Q: The target is a DUF2958 domain-containing protein: MELLPKDLEEKIPKLYETQNIPSNDKIVYVKYFTPDTNRTWYGVEYSKEDKLFFGYVKGLYPEWGYFSLIELSEIKSPLGLTVERDIHFKPTKFKDIKELNE

The starting binder is a nanobody, numbered sequentially along its chain: QLQLQESGPGLVKPSETLSLTCTVSGGSVSTSNISWGWIRQPPGKGLEWIGDIVNLRRTNYNPSLENRVTISVDTSKNQFSLKLSSVTAADTAVYYCARKDILKSLLGEYPVRGQGTLVTVSS

This is the structural model for those sequences.
């Protein structure tokens, strides 16, 4: 599947453009996940030049950080599955993402 | 070989500021595309990410802590630091400084960490 379609890429702020926006008010534009795990990547900013996201990563512990589009495309989960983009995910403020409010 | 070493007081009084420093050897805090981070583990609990600084310019903080946390870098001493204000007993934990390459680390894990230092918040 296409992880970052062109029309979506053009909507995402460039790296650092939201640095003065509080975390809870940042808009998440994309959600990536592995189908067989709880690993999830929430993209907030994107650099075309580096193919690099800034966003929120739910893994061993949740954190704000960076993740590469190239590396996402190369991941194999424990069951050998690849990363998928949630095609039903709509741009949503970080504070309003229900699975992150626990 | 790159090494990280935490330093600072092991005991802090409630309402005061917890202050820790991480000394980097075998590498530079100025290295591009490196996240210099702080994580902690409260007794009997899992790891908690506190925050980081990237490229000497962007700080990122755990939303639950961000109104109390400051992370800074001293390039002349090759160090980065954590300040956590208004501490309570809930801030008692083993604190680790940590390093990762933002171009090569997808899962948010820090493969390089210090040994950790226990900070107890108590009267």
């Amino acid at each position: 599947m296409e992880l970052l379609p062109k029309d979506l890429e053009e909507k995402i702020p460039k790296l650092y453009e939201t640095q003065n926006i509080p975390s809870n008010d940042k808009i998440v534009y994309v959600k990536y996940f592995t189908p067989d795990t709880n690993r999830t990547w929430y993209g907030v900013e994107y650099s075309k030049e580096d193919k690099l996201f800034f966003g929120y990563v739910k893994g061993l512990y949740p954190e704000w950080g960076y993740f590469s589009l190239i590396e996402l495309s190369e991941i194999k989960s424990p069951l050998g599955l690849t990363v998928e983009r949630d095609i039903h995910f709509k741009p949503t403020k970080f504070k309003d993402i229900k699975e992150l409010n626990e | 070989q790159l090494q990280l070493q935490e330093s600072g007081p092991g005991l802090v009084k409630p309402s005061e500021t917890l202050s820790l420093t991480c000394t980097v050897s075998g590498g530079s805090v100025s290295t591009s595309n490196i996240s210099w981070g702080w994580i902690r583990q409260p007794p009997g609990k899992g790891l908690e990410w506190i925050g980081d600084i990237v490229n000497l310019r962007r700080t990122n903080y755990n939303p639950s802590l961000e109104n109390r946390v400051t992370i800074s870098v001293d390039t002349s001493k090759n160090q980065f630091s954590l300040k956590l204000s208004s501490v309570t007993a809930a801030d008692t934990a083993v604190y680790y400084c940590a390093r990762k390459d933002i171009l090569k680390s997808l899962l948010g894990e820090y493969p390089v960490r210090g040994q950790g230092t226990l900070v107890t918040v108590s009267s």

A: Every structure and outcome here is a computed prediction, and none is a laboratory measurement.

Q: The first round makes L106I in the binder's CDR3. How does its binding compare with the start?

A: It is predicted to bind comparably. L106 rests against target I75, whereas isoleucine, which branches closer to the backbone, only grazes target E71. Binder N60 picks up target W64, perhaps offsetting that loss. The start remains the incumbent, the best design so far.

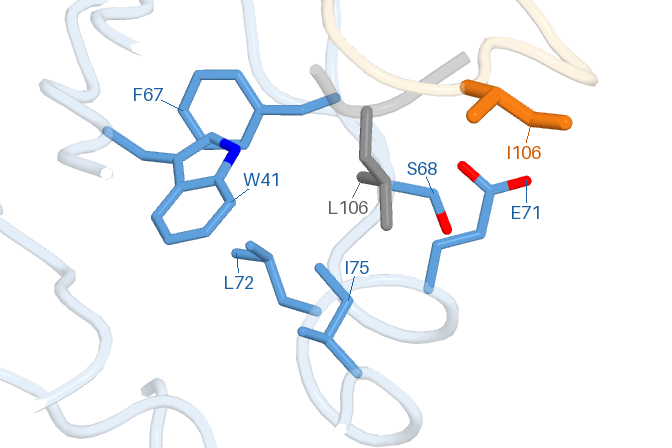
L106I, with the old side chain gray, the new one orange, and target residues including E71 and I75 blue. In every panel, a dashed line is a polar contact in that particular model; the description keeps to bonds found in a majority of the models.

Q: What do R58N in CDR2 and L107W in CDR3 do together?

A: They leave predicted binding unchanged, and neither is kept. N58 still touches target Y16 but gives up arginine's contacts with target Q19 and F54 and its salt bridge to E45. Position 107 moves from target W41 to V57. Binder D52 and N60 gain hydrogen bonds to target Y66 while the framework loses some packing, so the changes may cancel.

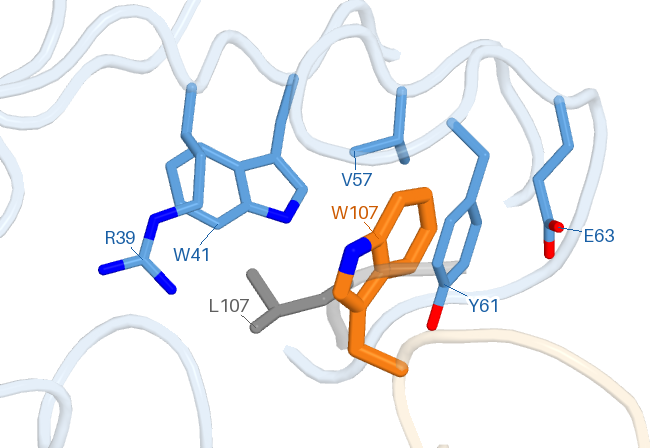
L107W, with target W41, V57 and Y61.

Q: What is the expected effect of R58M alone?

A: It is expected to diminish binding, so R58 stays. Methionine cannot replace the salt bridge to target E45, but this variant's placement on the target is too uncertain to assign a cause.

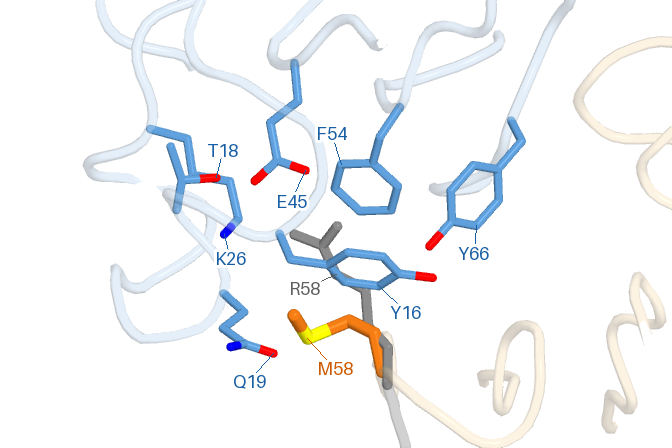
R58M laid onto the earlier design's pose, with target Y16, Q19, E45 and F54.

Q: Does L107G compromise binding?

A: No, it greatly strengthens predicted binding and becomes the incumbent. Leucine leans on target W41, while glycine only brushes target R39, V57, E63, Y66 and F67. Nearby, binder S105 gains a backbone-to-backbone hydrogen bond with target S68, and binder Y110 a backbone hydrogen bond to target Y61. Removing the side chain plausibly lets CDR3 settle closer.

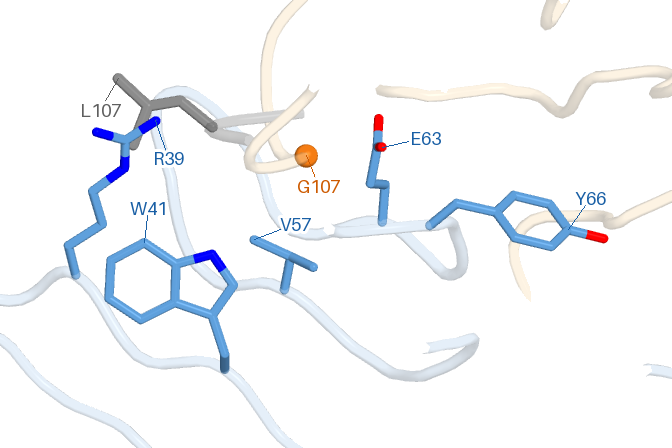
L107G, with target R39, W41, V57, E63 and Y66.

Q: Is V54E in CDR2, paired with L106F, a gain or a loss?

A: A predicted loss, so the incumbent stands. V54 simply packs against target Y66, while glutamate hydrogen-bonds to both Y66 and Y16. However, the incumbent's L106 nestles among target R39, W41, E71, L72 and I75, and phenylalanine retains only E71. The backbone bond between binder S105 and target S68 also goes. This round cannot apportion the blame.

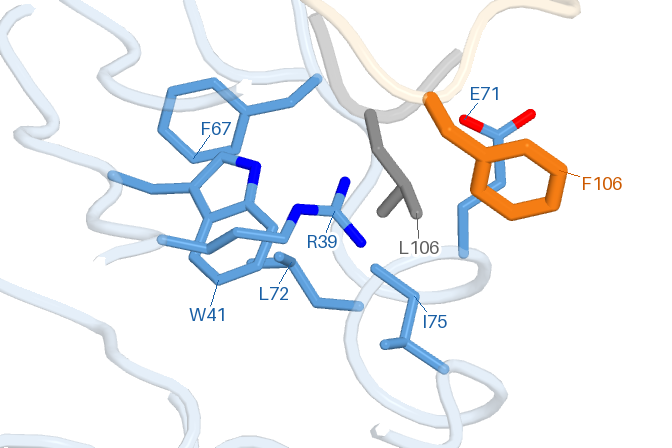
L106F, with target R39, W41, E71, L72 and I75.

Q: Is the target bound less tightly after I102V and L106D, both in CDR3?

A: Yes, far less tightly in the prediction, and both are dropped. The shorter V102 keeps target Y66 but loses L52. D106 forms a salt bridge with target R39, yet of leucine's packing partners only target I75 remains. Putting a charge in that partly oily patch may be costly, though neither edit is isolated.

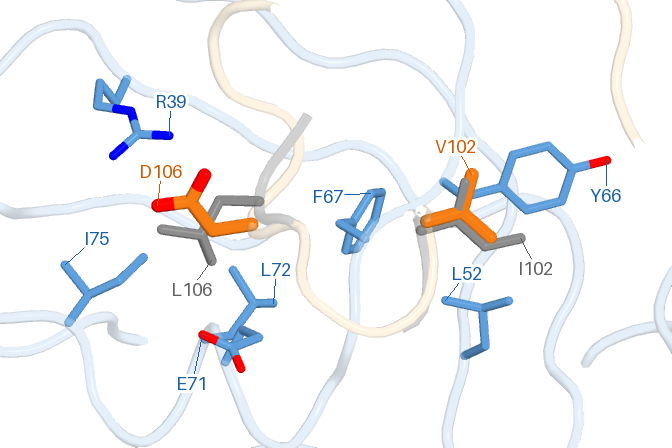
L106D and I102V, with target R39, L52, Y66 and I75.

Q: With L106F and Y110I in CDR3, how does the binder compare with the incumbent?

A: It is predicted to bind better, and both edits carry forward. F106 covers target R39, E71 and I75, fewer partners than leucine has, and preserves the backbone hydrogen bond to target W41. Position 110 trades its backbone bond to target Y61 for hydrophobic contact with target L60, which suits isoleucine. For now the credit belongs to the pair.

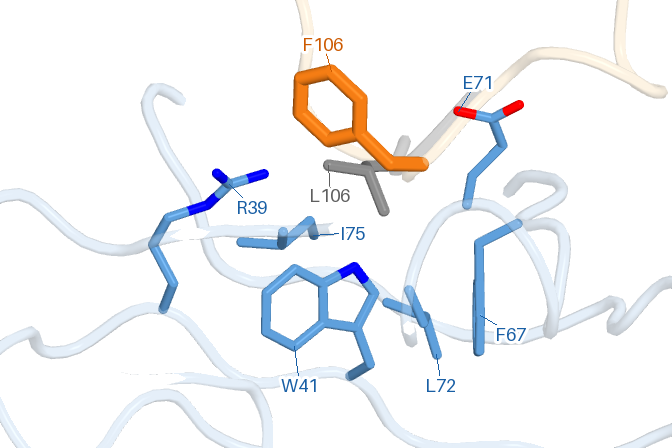
L106F, with target R39, W41, E71 and I75.

Q: What does P111W, further along CDR3, do to binding?

A: It severely impairs modelled binding and is discarded. Proline only skims target Y61, whereas tryptophan hydrogen-bonds to target E63. But binder S105 loses its bonds to the backbone of target Y66 and S68. Proline's rigid ring may hold the loop in a useful shape despite touching so little.

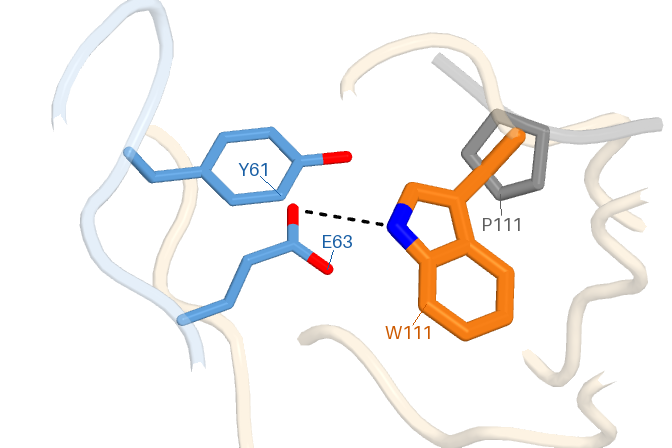
P111W, with target Y61 and E63.

Q: What effect is expected from R58P?

A: Essentially none is expected, so R58 stays. Proline just reaches target Q19, giving up target Y16, F54 and the E45 salt bridge, and binder N55 loses its hydrogen bond to target Y16. Removing a positive charge near target K26 might compensate. Methionine removes it too, though, so the contacts do not explain why the two fare differently.

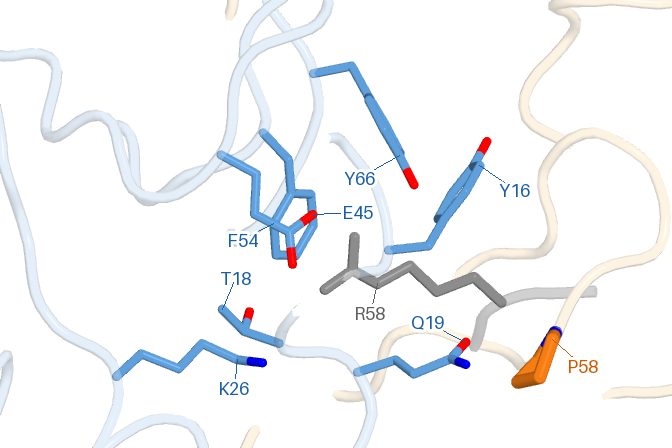
R58P, with target Y16, Q19, K26, E45 and F54.

Q: Do S105Y and G107L in CDR3 compromise binding?

A: Yes, predicted binding suffers badly, and neither is kept. Tyrosine forfeits serine's bonds to target Y66 and S68 and scarcely meets target E71. Leucine presses on target V57, which glycine only brushes, and its binder neighbors F106 and G108 lose backbone bonds to target W41 and E63. The combined bulk seems to push the loop out of place.

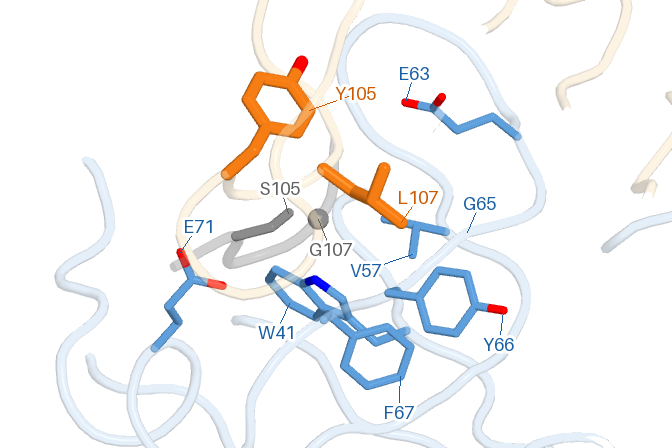
G107L and S105Y, with target W41, V57, Y66 and E71.

Q: Is L103R in CDR3 a gain or a loss?

A: A loss, according to the prediction, so L103 stays. Leucine lies against target D50, and arginine turns that contact into a salt bridge. The contacts do not explain the decline, although exposed salt bridges often contribute little because water already satisfies both charges.

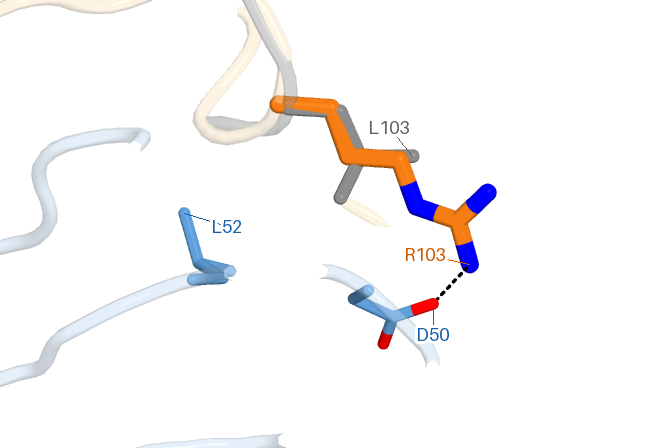
L103R, with target D50 and L52.

Q: Is the target held less tightly after L103K with S105A?

A: Yes, it is modelled as less tightly held, and the incumbent stands. Lysine keeps the packing against target D50 and adds a salt bridge. Alanine retains the backbone pairing with target S68 but lacks the hydroxyl that bonds to the backbone of target Y66. Either edit could be responsible.

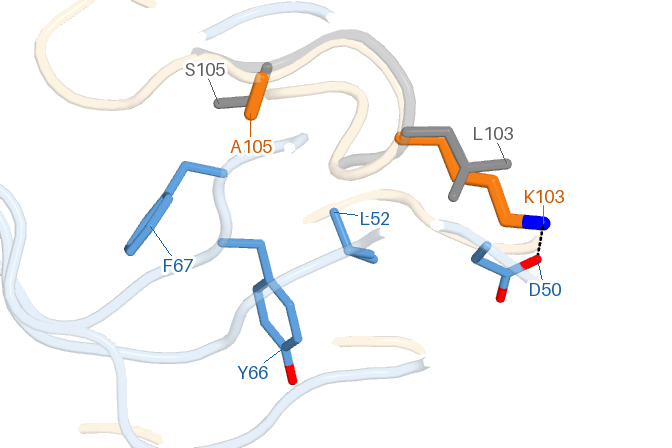
S105A and L103K, with target D50, L52, Y66 and F67.

Q: How does R57Y in CDR2 compare with the incumbent?

A: Its predicted binding is comparable, and it is not adopted. Arginine rests on target Y16, while tyrosine finds no lasting partner. Binder R58 loses target F54 as binder I39 gains target Y61. The contact at 57 therefore appears dispensable.

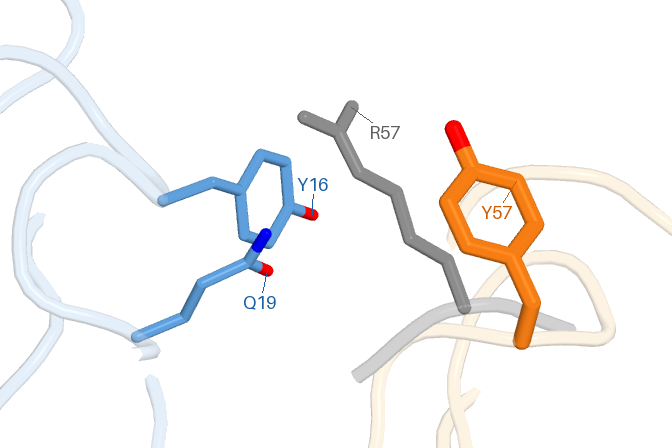
R57Y, with target Y16 and Q19.

Q: What does S105G do by itself?

A: It impairs computed binding, so serine stays. Like alanine, glycine keeps the backbone pairing with target S68 and loses the side-chain bond to the backbone of target Y66. With no second edit involved, this suggests the hydroxyl is useful, though glycine's added flexibility may also cost something.

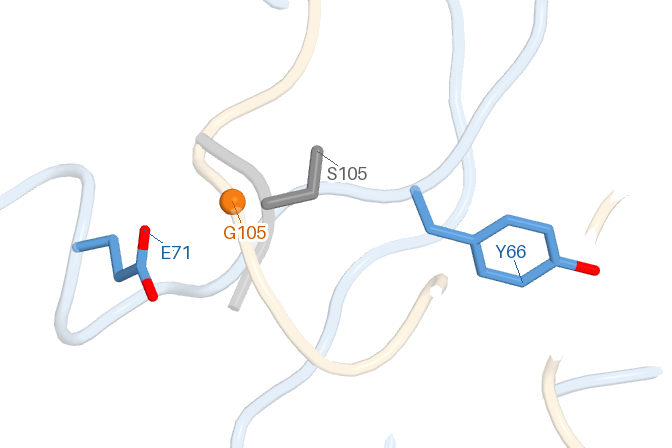
S105G, with target Y66 and E71.

Q: What is the expected effect of V54E on its own?

A: It is expected to enhance binding, and it becomes the incumbent. Glutamate keeps valine's packing against target Y66 and adds a hydrogen bond, as its carboxylate suits a tyrosine hydroxyl. Binder R58 also bonds to that tyrosine. CDR3 rearranges: binder I102 and L103 release target L52 and D50, and S105 swaps its bond to target Y66 for bonds to target E71 and the S68 backbone.

This design differs from the unsuccessful V54E and L106F variant only by Y110I, so isoleucine at 110 is favored in this setting.

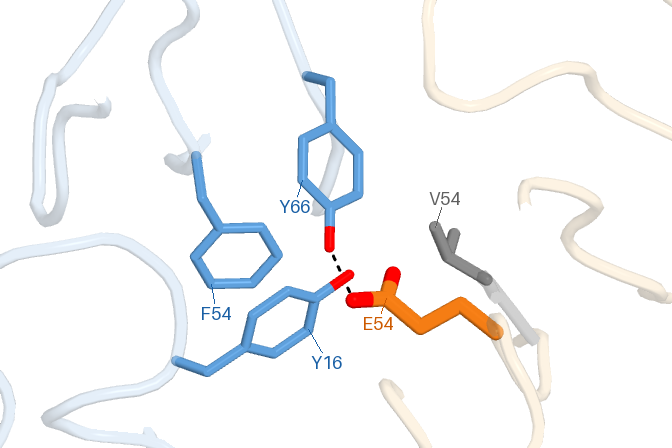
V54E, with target Y16, F54 and Y66.

Q: Does S32R in CDR1 compromise binding?

A: Yes, predicted binding falls sharply, and S32 stays. Neither side chain touches the target steadily. Binder S105 loses its hold on target F67 and S68, while binder F106 and G107 gain other contacts. An indirect effect on loop shape is possible, but the contacts leave the size of the drop unexplained.

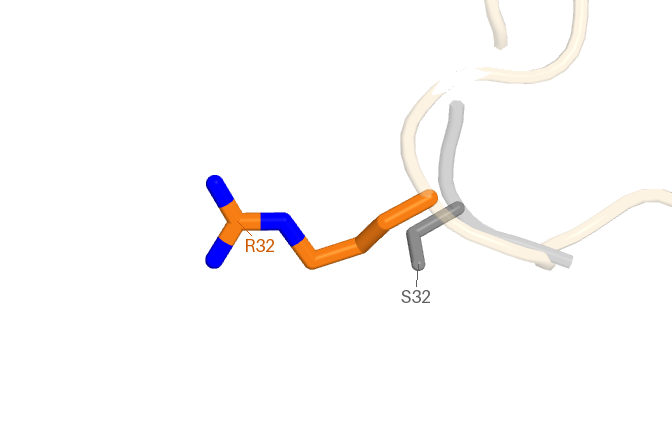
S32R, with no target residue close enough to be drawn.

Q: Is G107F a gain or a loss?

A: A predicted loss, so glycine stays. In the incumbent, G107 pairs backbone to backbone with target L60. Phenylalanine instead sits against target V57, and binder S105 again loses target F67 and S68. This fits the idea that a large side chain here keeps the loop from lying close.

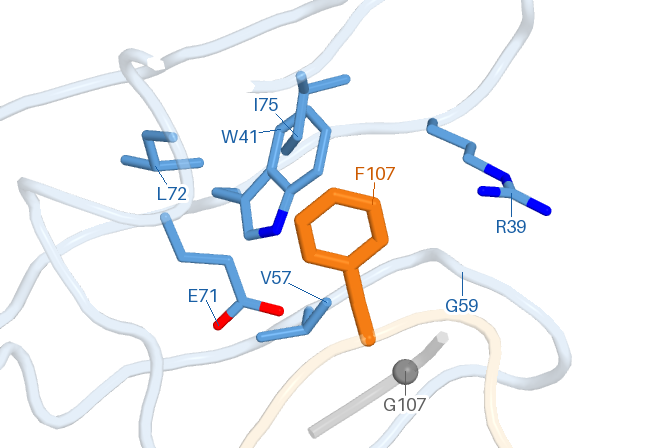
G107F, with target R39, W41, V57 and G59.

Q: Which design is best overall?

A: The one carrying V54E, L106F, L107G and Y110I, which is predicted to bind far better than the start and has a confidently modelled interface: QLQLQESGPGLVKPSETLSLTCTVSGGSVSTSNISWGWIRQPPGKGLEWIGDIENLRRTNYNPSLENRVTISVDTSKNQFSLKLSSVTAADTAVYYCARKDILKSFGGEIPVRGQGTLVTVSS

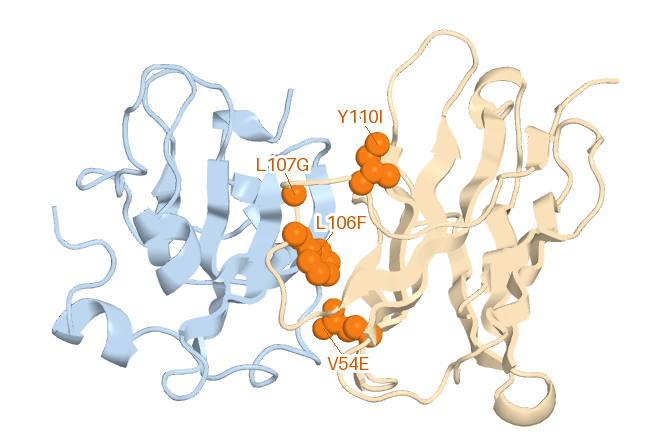
The whole final complex, with the target pale blue, the binder pale orange and the side chains that differ from the start as orange spheres.

Q: What does this target want from a binder?

A: The predictions favor a CDR3 lying close along the target strand from E63 to S68. That means glycine at binder 107, whose backbone meets target L60, and a small hydrogen-bonding serine at 105. Binder F106 ends up against target E63, G65 and Y66, with a backbone bond to Y66, but is favored only in company with I110. Binder P111 and S32 are worth preserving despite little direct contact.

In CDR2, the predictions favor glutamate at 54 bonding to target Y66, given that same CDR3, while 57 and 58 tolerate some substitutions. The binder's hydrophobic framework residues I39, L47 and W49 gather around target Y61, and its K100 pairs with target E63, though no round tests them.

The predictions disfavor bulk at binder 107, tryptophan at 111, methionine at 58, arginine at 32 or 103, and aspartate at 106 combined with valine at 102. Here, preserving the loop's fit appears to count for more than adding a salt bridge.